Researcher: The target is a MADS-box domain-containing protein from Pentapetalae, possibly just one domain of it, and the binder is a nanobody.

Target sequence: MGRGKIVIQKIDSSASRQVTFSKRRNGLLKKAKELSILCDAEVGVVIFSCTGKLHEFASSSMRSTIDRYTKSKEDHHGEKNPVKELRLRQREVADLKQKLLDMQDNRR

Starting nanobody: EVQLVESGGGQVETGGSLRLSCQASGSTRYILGNAWFRQRPGKEREFVATIWVLNGATTYGSSVKGRFTISRDNAKSTVYLQMNSLKPEDTAVYYCYAGLPGKISWGQGTQVTVSS

Predicted starting complex, target first:
């Protein structure tokens, strides 16, 4: 039974950092895909590596997910059925922001 | 499809400043992030700075942090690199970068030369 904890900090070795990035990236993208299938959720994940490589997953299409996110931000200014829709959109934005922040843990 | 055009390169003395610009054109609506990379003589292309479009978050390479500032004018789809306190080691070709869904785009590069 494993009980070890790791300290979350920048890995000093470039080789170890690359290995960890690949493993954690693959795991994160796998979990994003599983979440989208198991829970019928619209999920988008974008990762830029420190060498400029792009890694991504989108359950439908990344452009449609971006459009939905962007429209949610715009609808905060033009109120329609605001309380219910705002809270739903805020939850979606918060979920996406948390996933972006989690992915940024691997940045330099 | 996005086209990137850099400008603002040139020659400057040590301690000087330059501001690079990168104009994006084409299908710029879906740019997720912009970055600057550079290639110093005899070296591999290296990361300089990045900016996320959605939240404005920035990250810098250790050799330029505190001296360089990346920024973006979202209305013009233009990215800037303000370079202060320039050193001869900053001499390089600077490349603009855009990340989009499923694609990355590079500019042609602009030469920056810092003389002693």

Where is the site?

Modeller: It spans target strand residues Val46, Phe48, Gly52, Leu54 and Glu56, loop residues Cys50 and Thr51, and a helical face from Met62 to Lys73. Numbering is sequential along each chain, not an antibody scheme. All structures and outcomes here are computational predictions, and none has been measured.

Researcher: What do Y30R, L32F, G99A and P101L do to the starting nanobody?

Modeller: That design ranks far worse, with no reliable pose. Originally, binder Tyr30 in CDR1 lies against target Arg63, Ile66 and Asp67, hydrogen-bonding to the aspartate. Binder Leu32 meets target Val46 and Ile66, while CDR3's Pro101 rests on target Met62 and Arg63. These swaps disturb much of the helix contact at once, so none can be singled out.

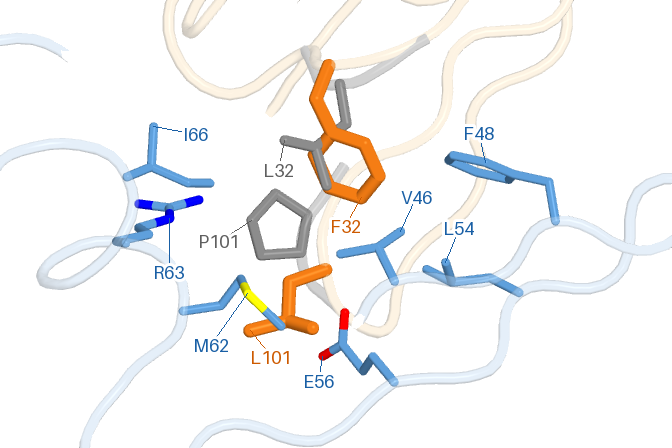
L32F and P101L overlaid on the starting pose near target Val46, Met62 and Ile66, with old side chains gray, new ones orange and target residues blue. The close-ups each come from a single predicted structure, whose polar contacts are dashed; the description keeps to bonds found in a majority of the models.

Researcher: And R29Y, Y30W, T59D and P101W?

Modeller: The design is far inferior by the score and has no dependable placement. Binder Arg29 in CDR1 forms a salt bridge with target Asp67, which tyrosine cannot reproduce. Two bulky tryptophans may also crowd the helix. Binder Thr59 has no steady contact to lose.

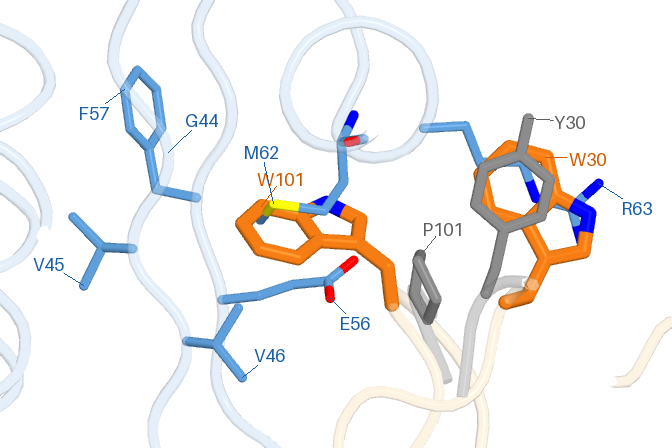
P101W and Y30W overlaid on the starting pose near target Val46, Met62 and Arg63.

Researcher: How about W52L, G99A, P101L and I104T?

Modeller: The modelled interface deteriorates sharply, leaving the pose uncertain. Binder Trp52 in CDR2 covers target Val46 and Phe48, and binder Ile104 in CDR3 meets target Leu54. Both swaps reduce the nonpolar surface offered to the strands, though the other two may contribute.

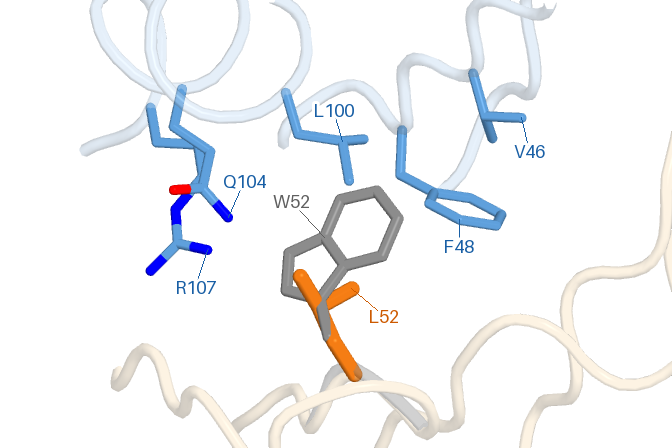
W52L overlaid on the starting pose beside target Val46 and Phe48.

Researcher: What happens with Y30N and Y97F?

Modeller: This design badly underperforms in silico, with no trustworthy pose. Binder Tyr97, at the base of CDR3, packs against target Phe48 and Gly52 and hydrogen-bonds to that glycine's backbone. Phenylalanine keeps the ring but lacks the hydroxyl, while asparagine gives up binder Tyr30's ring. Either loss could matter.

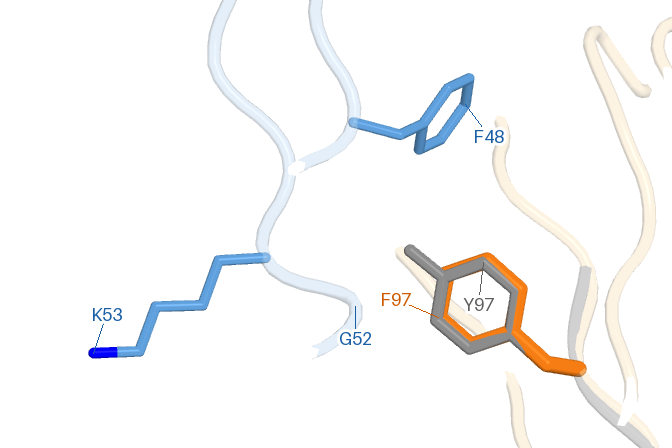
Y97F overlaid on the starting pose near target Phe48, Gly52 and Lys53.

Researcher: What about Y30R with G99L?

Modeller: It ranks much worse, and its placement is unresolved. Arginine might seem suited to target Asp67, but it would also lie near target Arg63 and replace a ring that packs on the helix. Binder Gly99 only grazes target Phe48, and leucine may not fit there.

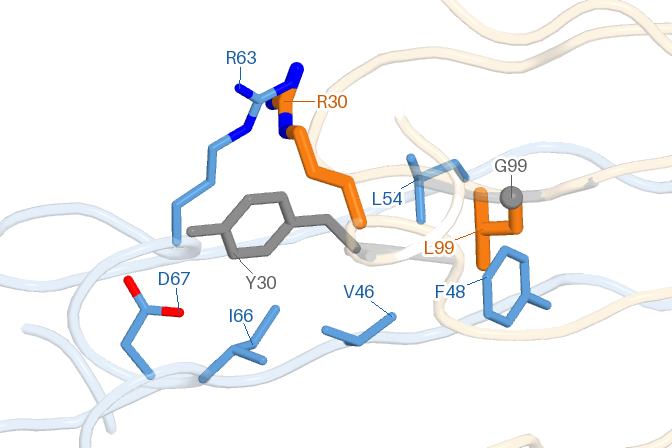
Y30R and G99L overlaid on the starting pose near target Phe48, Arg63 and Asp67.

Researcher: And Y30R, G33F, W52L and I104V together?

Modeller: The design is greatly inferior by the score, without a credible pose. Binder Gly33 in CDR1 just brushes target Phe48. A ring there evidently does not make up for shrinking binder Trp52 and Ile104, at least when Tyr30 is also replaced.

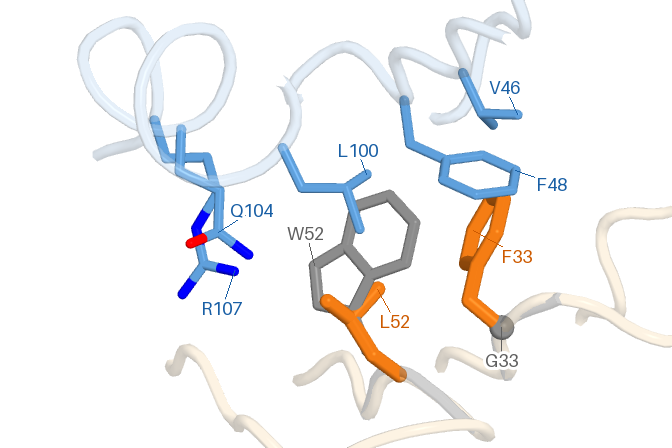
W52L and G33F overlaid on the starting pose near target Val46 and Phe48.

Researcher: How do L32I and G102L fare?

Modeller: The modelled interface deteriorates severely, and no clear pose emerges. Isoleucine branches closer to the backbone than leucine, which could spoil the fit against target Val46 and Ile66. Binder Gly102 in CDR3 hydrogen-bonds through its backbone to target Glu56, and a side chain might disfavor that loop shape.

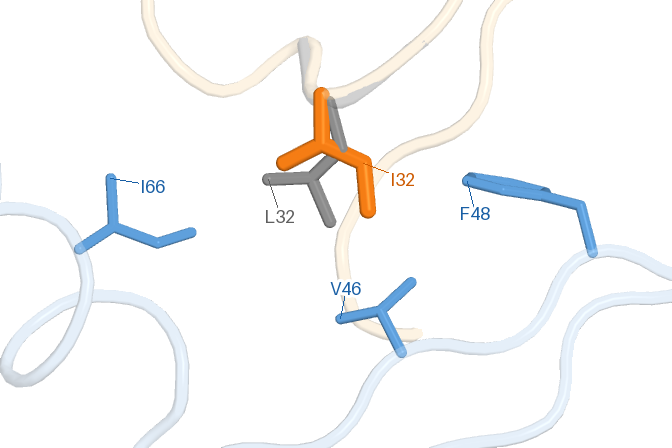
L32I overlaid on the starting pose near target Val46, Phe48 and Ile66.

Researcher: What comes of L100K and K103S?

Modeller: This design ranks better and becomes the working design. In CDR3, binder Leu100 only skims target Leu54 and Glu56, and serine at 103 touches target Leu54 as lightly as lysine does. The pose shifts, binder Pro101 leaves target Arg63, and the new Lys100 sits near that same arginine. Like charges normally repel, so these contacts do not explain the gain.

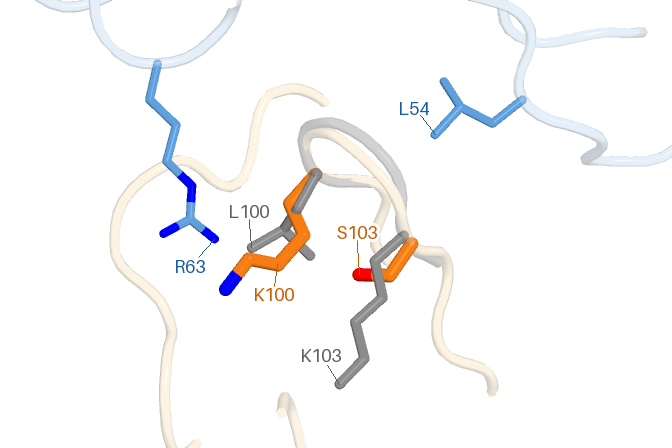
L100K and K103S with target Leu54 and Arg63.

Researcher: From there, what do Y30H, Y97I, P101L and G102Y do?

Modeller: The design underperforms heavily in silico and loses its defined pose. Every swap alters a contact, including binder Pro101's packing, now on target Met62 and Ile66. Replacing both proline and glycine could reshape CDR3, while isoleucine cannot make binder Tyr97's hydrogen bond.

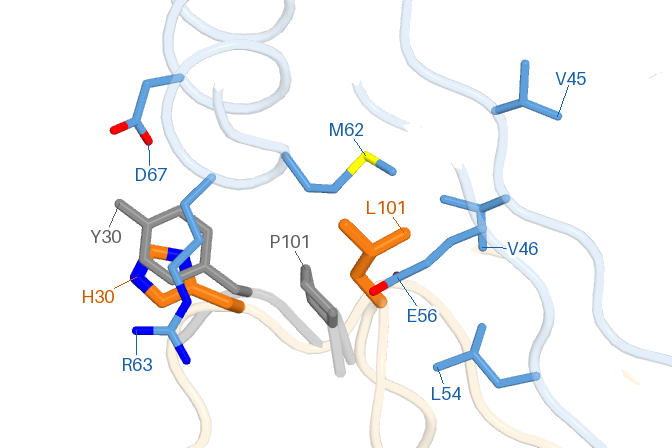
Y30H and P101L overlaid on the working pose near target Met62, Arg63 and Asp67.

Researcher: And A57V with I104V?

Modeller: It ranks about the same, so the working design stays. Binder position 57 in CDR2 has no steady target contact with either side chain. Valine at 104 still packs on target Leu54, suggesting that a slightly smaller branched, nonpolar residue is enough.

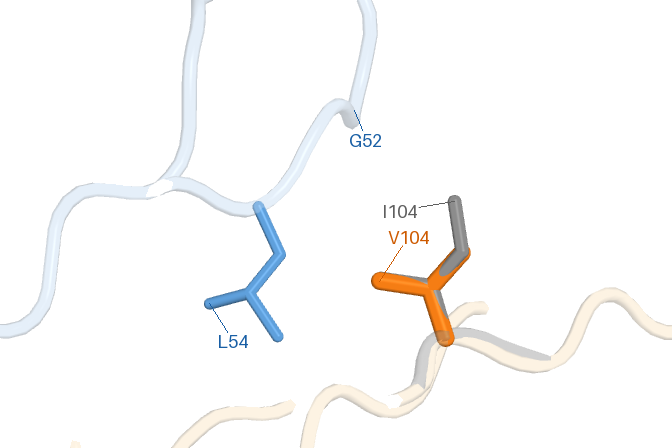
I104V beside target Gly52 and Leu54, with the earlier binder overlaid on the new pose.

Researcher: What about G33A and W52F?

Modeller: By the score this design is far inferior, with no reliable placement. Alanine adds a methyl group near target Phe48, and phenylalanine offers a smaller ring where binder Trp52 covers target Val46 and Phe48. Both are modest changes, and the old contacts do not explain so large a drop.

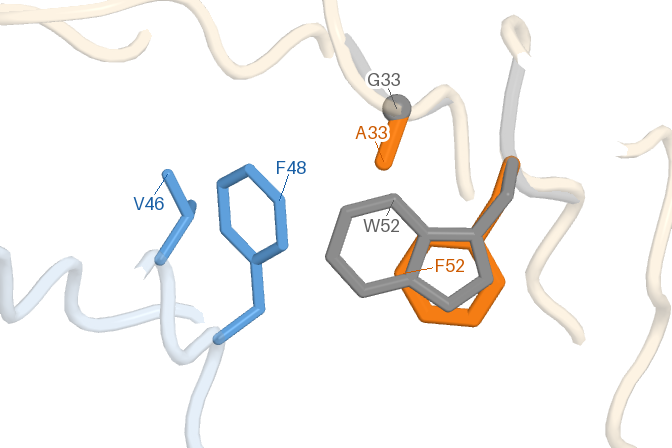
W52F and G33A overlaid on the working pose beside target Val46 and Phe48.

Researcher: How does Y30I with Y97Q compare?

Modeller: It ranks far worse, and the pose is uncertain. Isoleucine cannot make binder Tyr30's hydrogen bond to target Asp67. Glutamine can hydrogen-bond but has no ring to lay against target Phe48. Each tyrosine provides packing and polarity together, which these replacements probably cannot match.

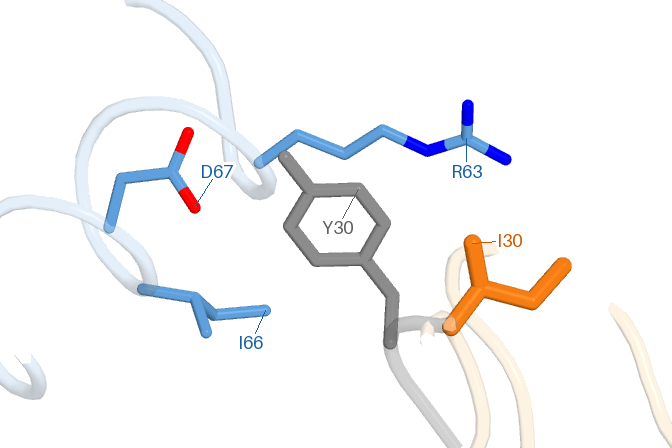
Y30I overlaid on the working pose near target Arg63, Ile66 and Asp67.

Researcher: And G33A paired with Y97F?

Modeller: The modelled interface deteriorates greatly, without a settled pose. Both binder positions border target Phe48. Losing binder Tyr97's hydrogen bond to the target Gly52 backbone is a plausible cause, but the added alanine prevents a clean attribution.

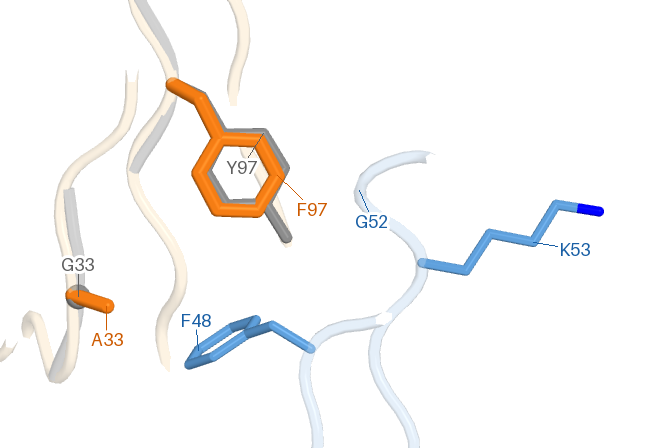
Y97F and G33A overlaid on the working pose near target Phe48 and Gly52.

Researcher: What happens with Y30F, L32Q, G33E and Y97T?

Modeller: The design underperforms by a wide margin in silico and has no convincing pose. Glutamine and glutamate bring polar and charged groups toward nonpolar target Val46, Ile66 and Phe48, where burial would probably be costly. Phenylalanine also lacks binder Tyr30's hydroxyl, and threonine has far less reach than Tyr97.

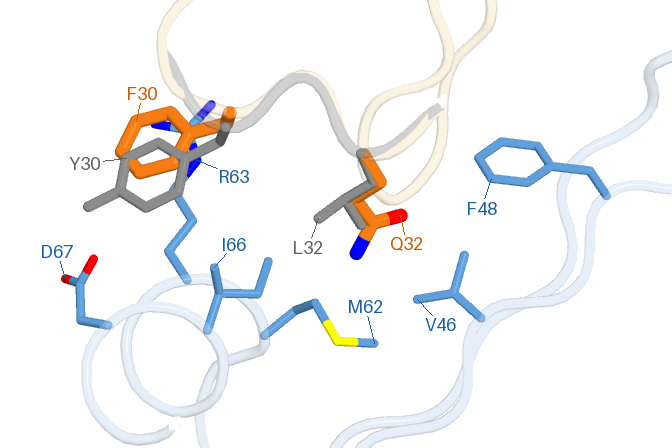
Y30F and L32Q overlaid on the working pose near target Val46, Ile66 and Asp67.

Researcher: How about Y30L, L54I, K100L and S103K?

Modeller: It is much inferior by the score, its placement unclear. Two swaps restore the starting CDR3, presumably surrendering the earlier gain. The others remove binder Tyr30's ring and hydroxyl and change the branching of binder Leu54, the CDR2 residue that packs on target Tyr69.

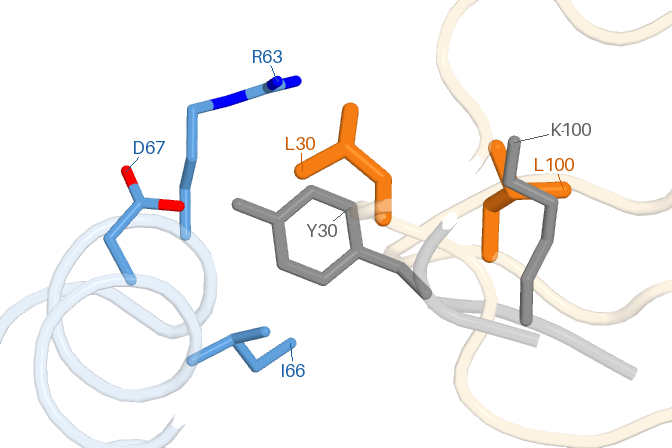
Y30L and K100L with target Arg63, Ile66 and Asp67.

Researcher: And Y30L with G33P?

Modeller: That ranks far worse, with no dependable pose. Leucine could offer target Ile66 nonpolar surface but cannot hydrogen-bond to target Asp67. Proline in place of binder Gly33 restricts the backbone and may distort CDR1 beside target Phe48.

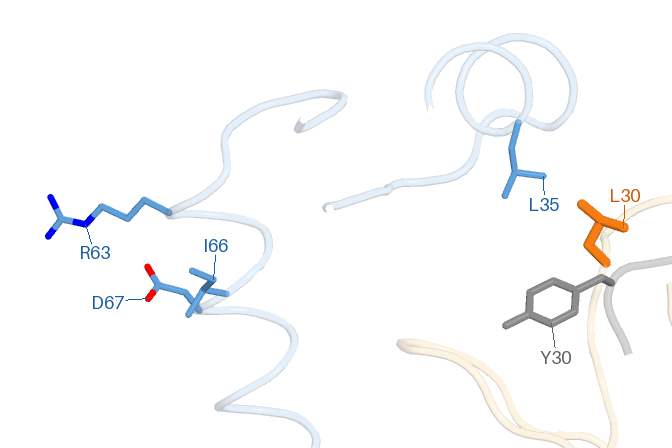
Y30L with target Arg63, Ile66 and Asp67.

Researcher: What do G33A, T50V, W52F and A57V give?

Modeller: This design outperforms the working design in silico and takes its place. Binder Ala33 now packs on target Phe48, which glycine only brushed. Binder Phe52 keeps that contact too, though it gives up target Val46. Binder positions 50 and 57 in CDR2 have no steady target contact before or after.

G33A and W52F ranked far worse as a pair, so the difference lies in adding T50V, A57V or both. The valines may support the binder's own packing around the smaller ring, but the target contacts cannot establish that.

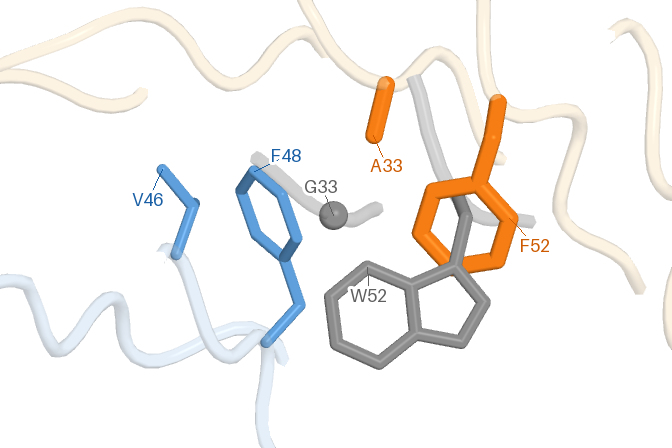
W52F and G33A with target Val46 and Phe48.

Researcher: On that design, what about R29N and P101Y?

Modeller: The modelled interface deteriorates steeply, and the pose is unresolved. Neutral asparagine cannot keep binder Arg29's salt bridge to target Asp67. Tyrosine replaces the compact, rigid binder Pro101 against target Met62 and Ile66, possibly crowding them.

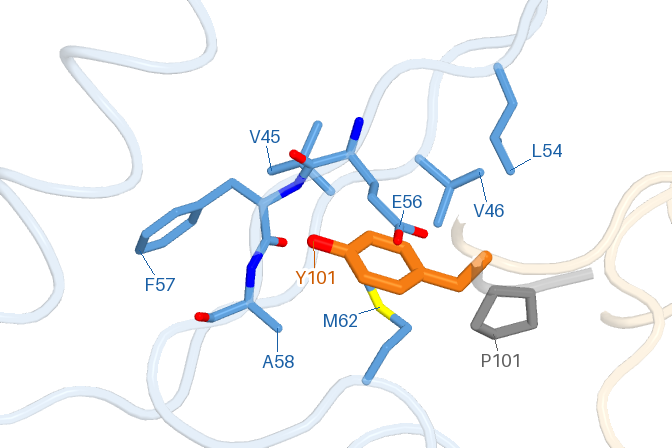
P101Y overlaid on the working pose near target Val46, Glu56 and Met62.

Researcher: And S27R with G99D?

Modeller: The design ranks far worse and lacks a reliable pose. Binder Ser27 in CDR1 has no steady contact, whereas Gly99 lies just beside target Phe48. Placing aspartate's charge by that nonpolar ring is the likelier problem, though the swaps are not separated.

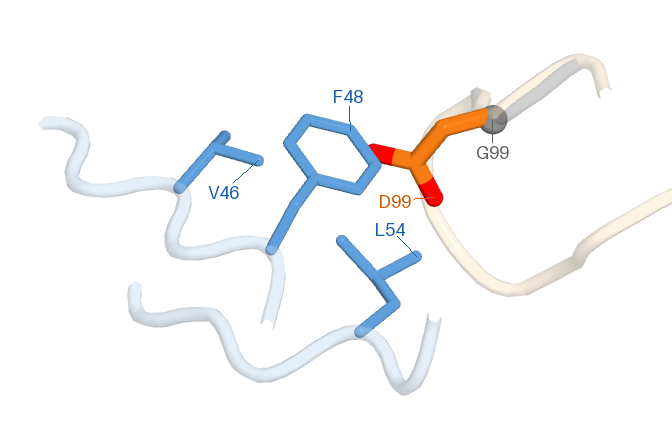
G99D overlaid on the working pose near target Val46, Phe48 and Leu54.

Researcher: Which design is best overall?

Modeller: The one carrying L100K and K103S together with G33A, T50V, W52F and A57V. It ranks far better than the start, and its predicted interface is moderately confident.

Final nanobody: EVQLVESGGGQVETGGSLRLSCQASGSTRYILANAWFRQRPGKEREFVAVIFVLNGVTTYGSSVKGRFTISRDNAKSTVYLQMNSLKPEDTAVYYCYAGKPGSISWGQGTQVTVSS

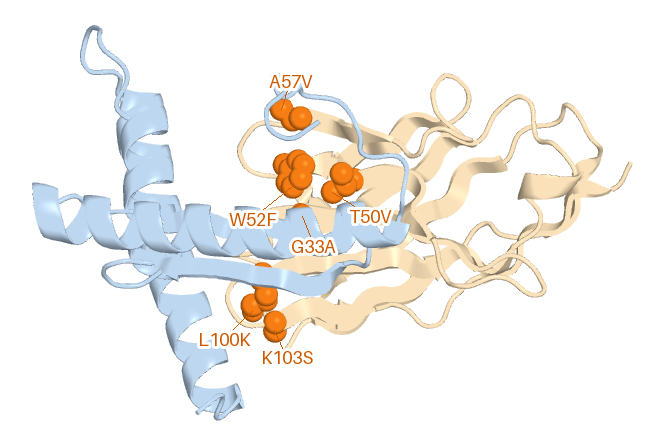
The final complex, with the target pale blue, the binder pale orange and side chains that differ from the start as orange spheres.

Researcher: So what does this target want from a binder?

Modeller: The predictions favor nonpolar cover for its strands. Binder Ala33, Phe52 and Tyr97 surround target Phe48, with Tyr97 also hydrogen-bonding to the target Gly52 backbone. Binder Leu32 spans target Val46 and Ile66, framework Phe37 meets target Thr51 and Gly52, and isoleucine or valine at binder 104 suits target Leu54.

Along the helix, they favor binder Arg29's positive charge and Tyr30's ring and hydroxyl at target Asp67, plus compact Pro101 against target Met62 and Ile66. Binder Leu54 packs on target Tyr69 and makes a backbone hydrogen bond to target Lys73, while binder Gly102 makes one to target Glu56. Lys100 and Ser103 are favored as a pair, for unclear reasons.

The predictions argue against replacing binder Tyr30, Tyr97 or Pro101, adding side chains at Gly99 or Gly102, putting charge beside target Phe48, and using the Ala33 and Phe52 pair without the accompanying valines. Every design combines swaps, so these preferences rest on groups of changes rather than isolated ones.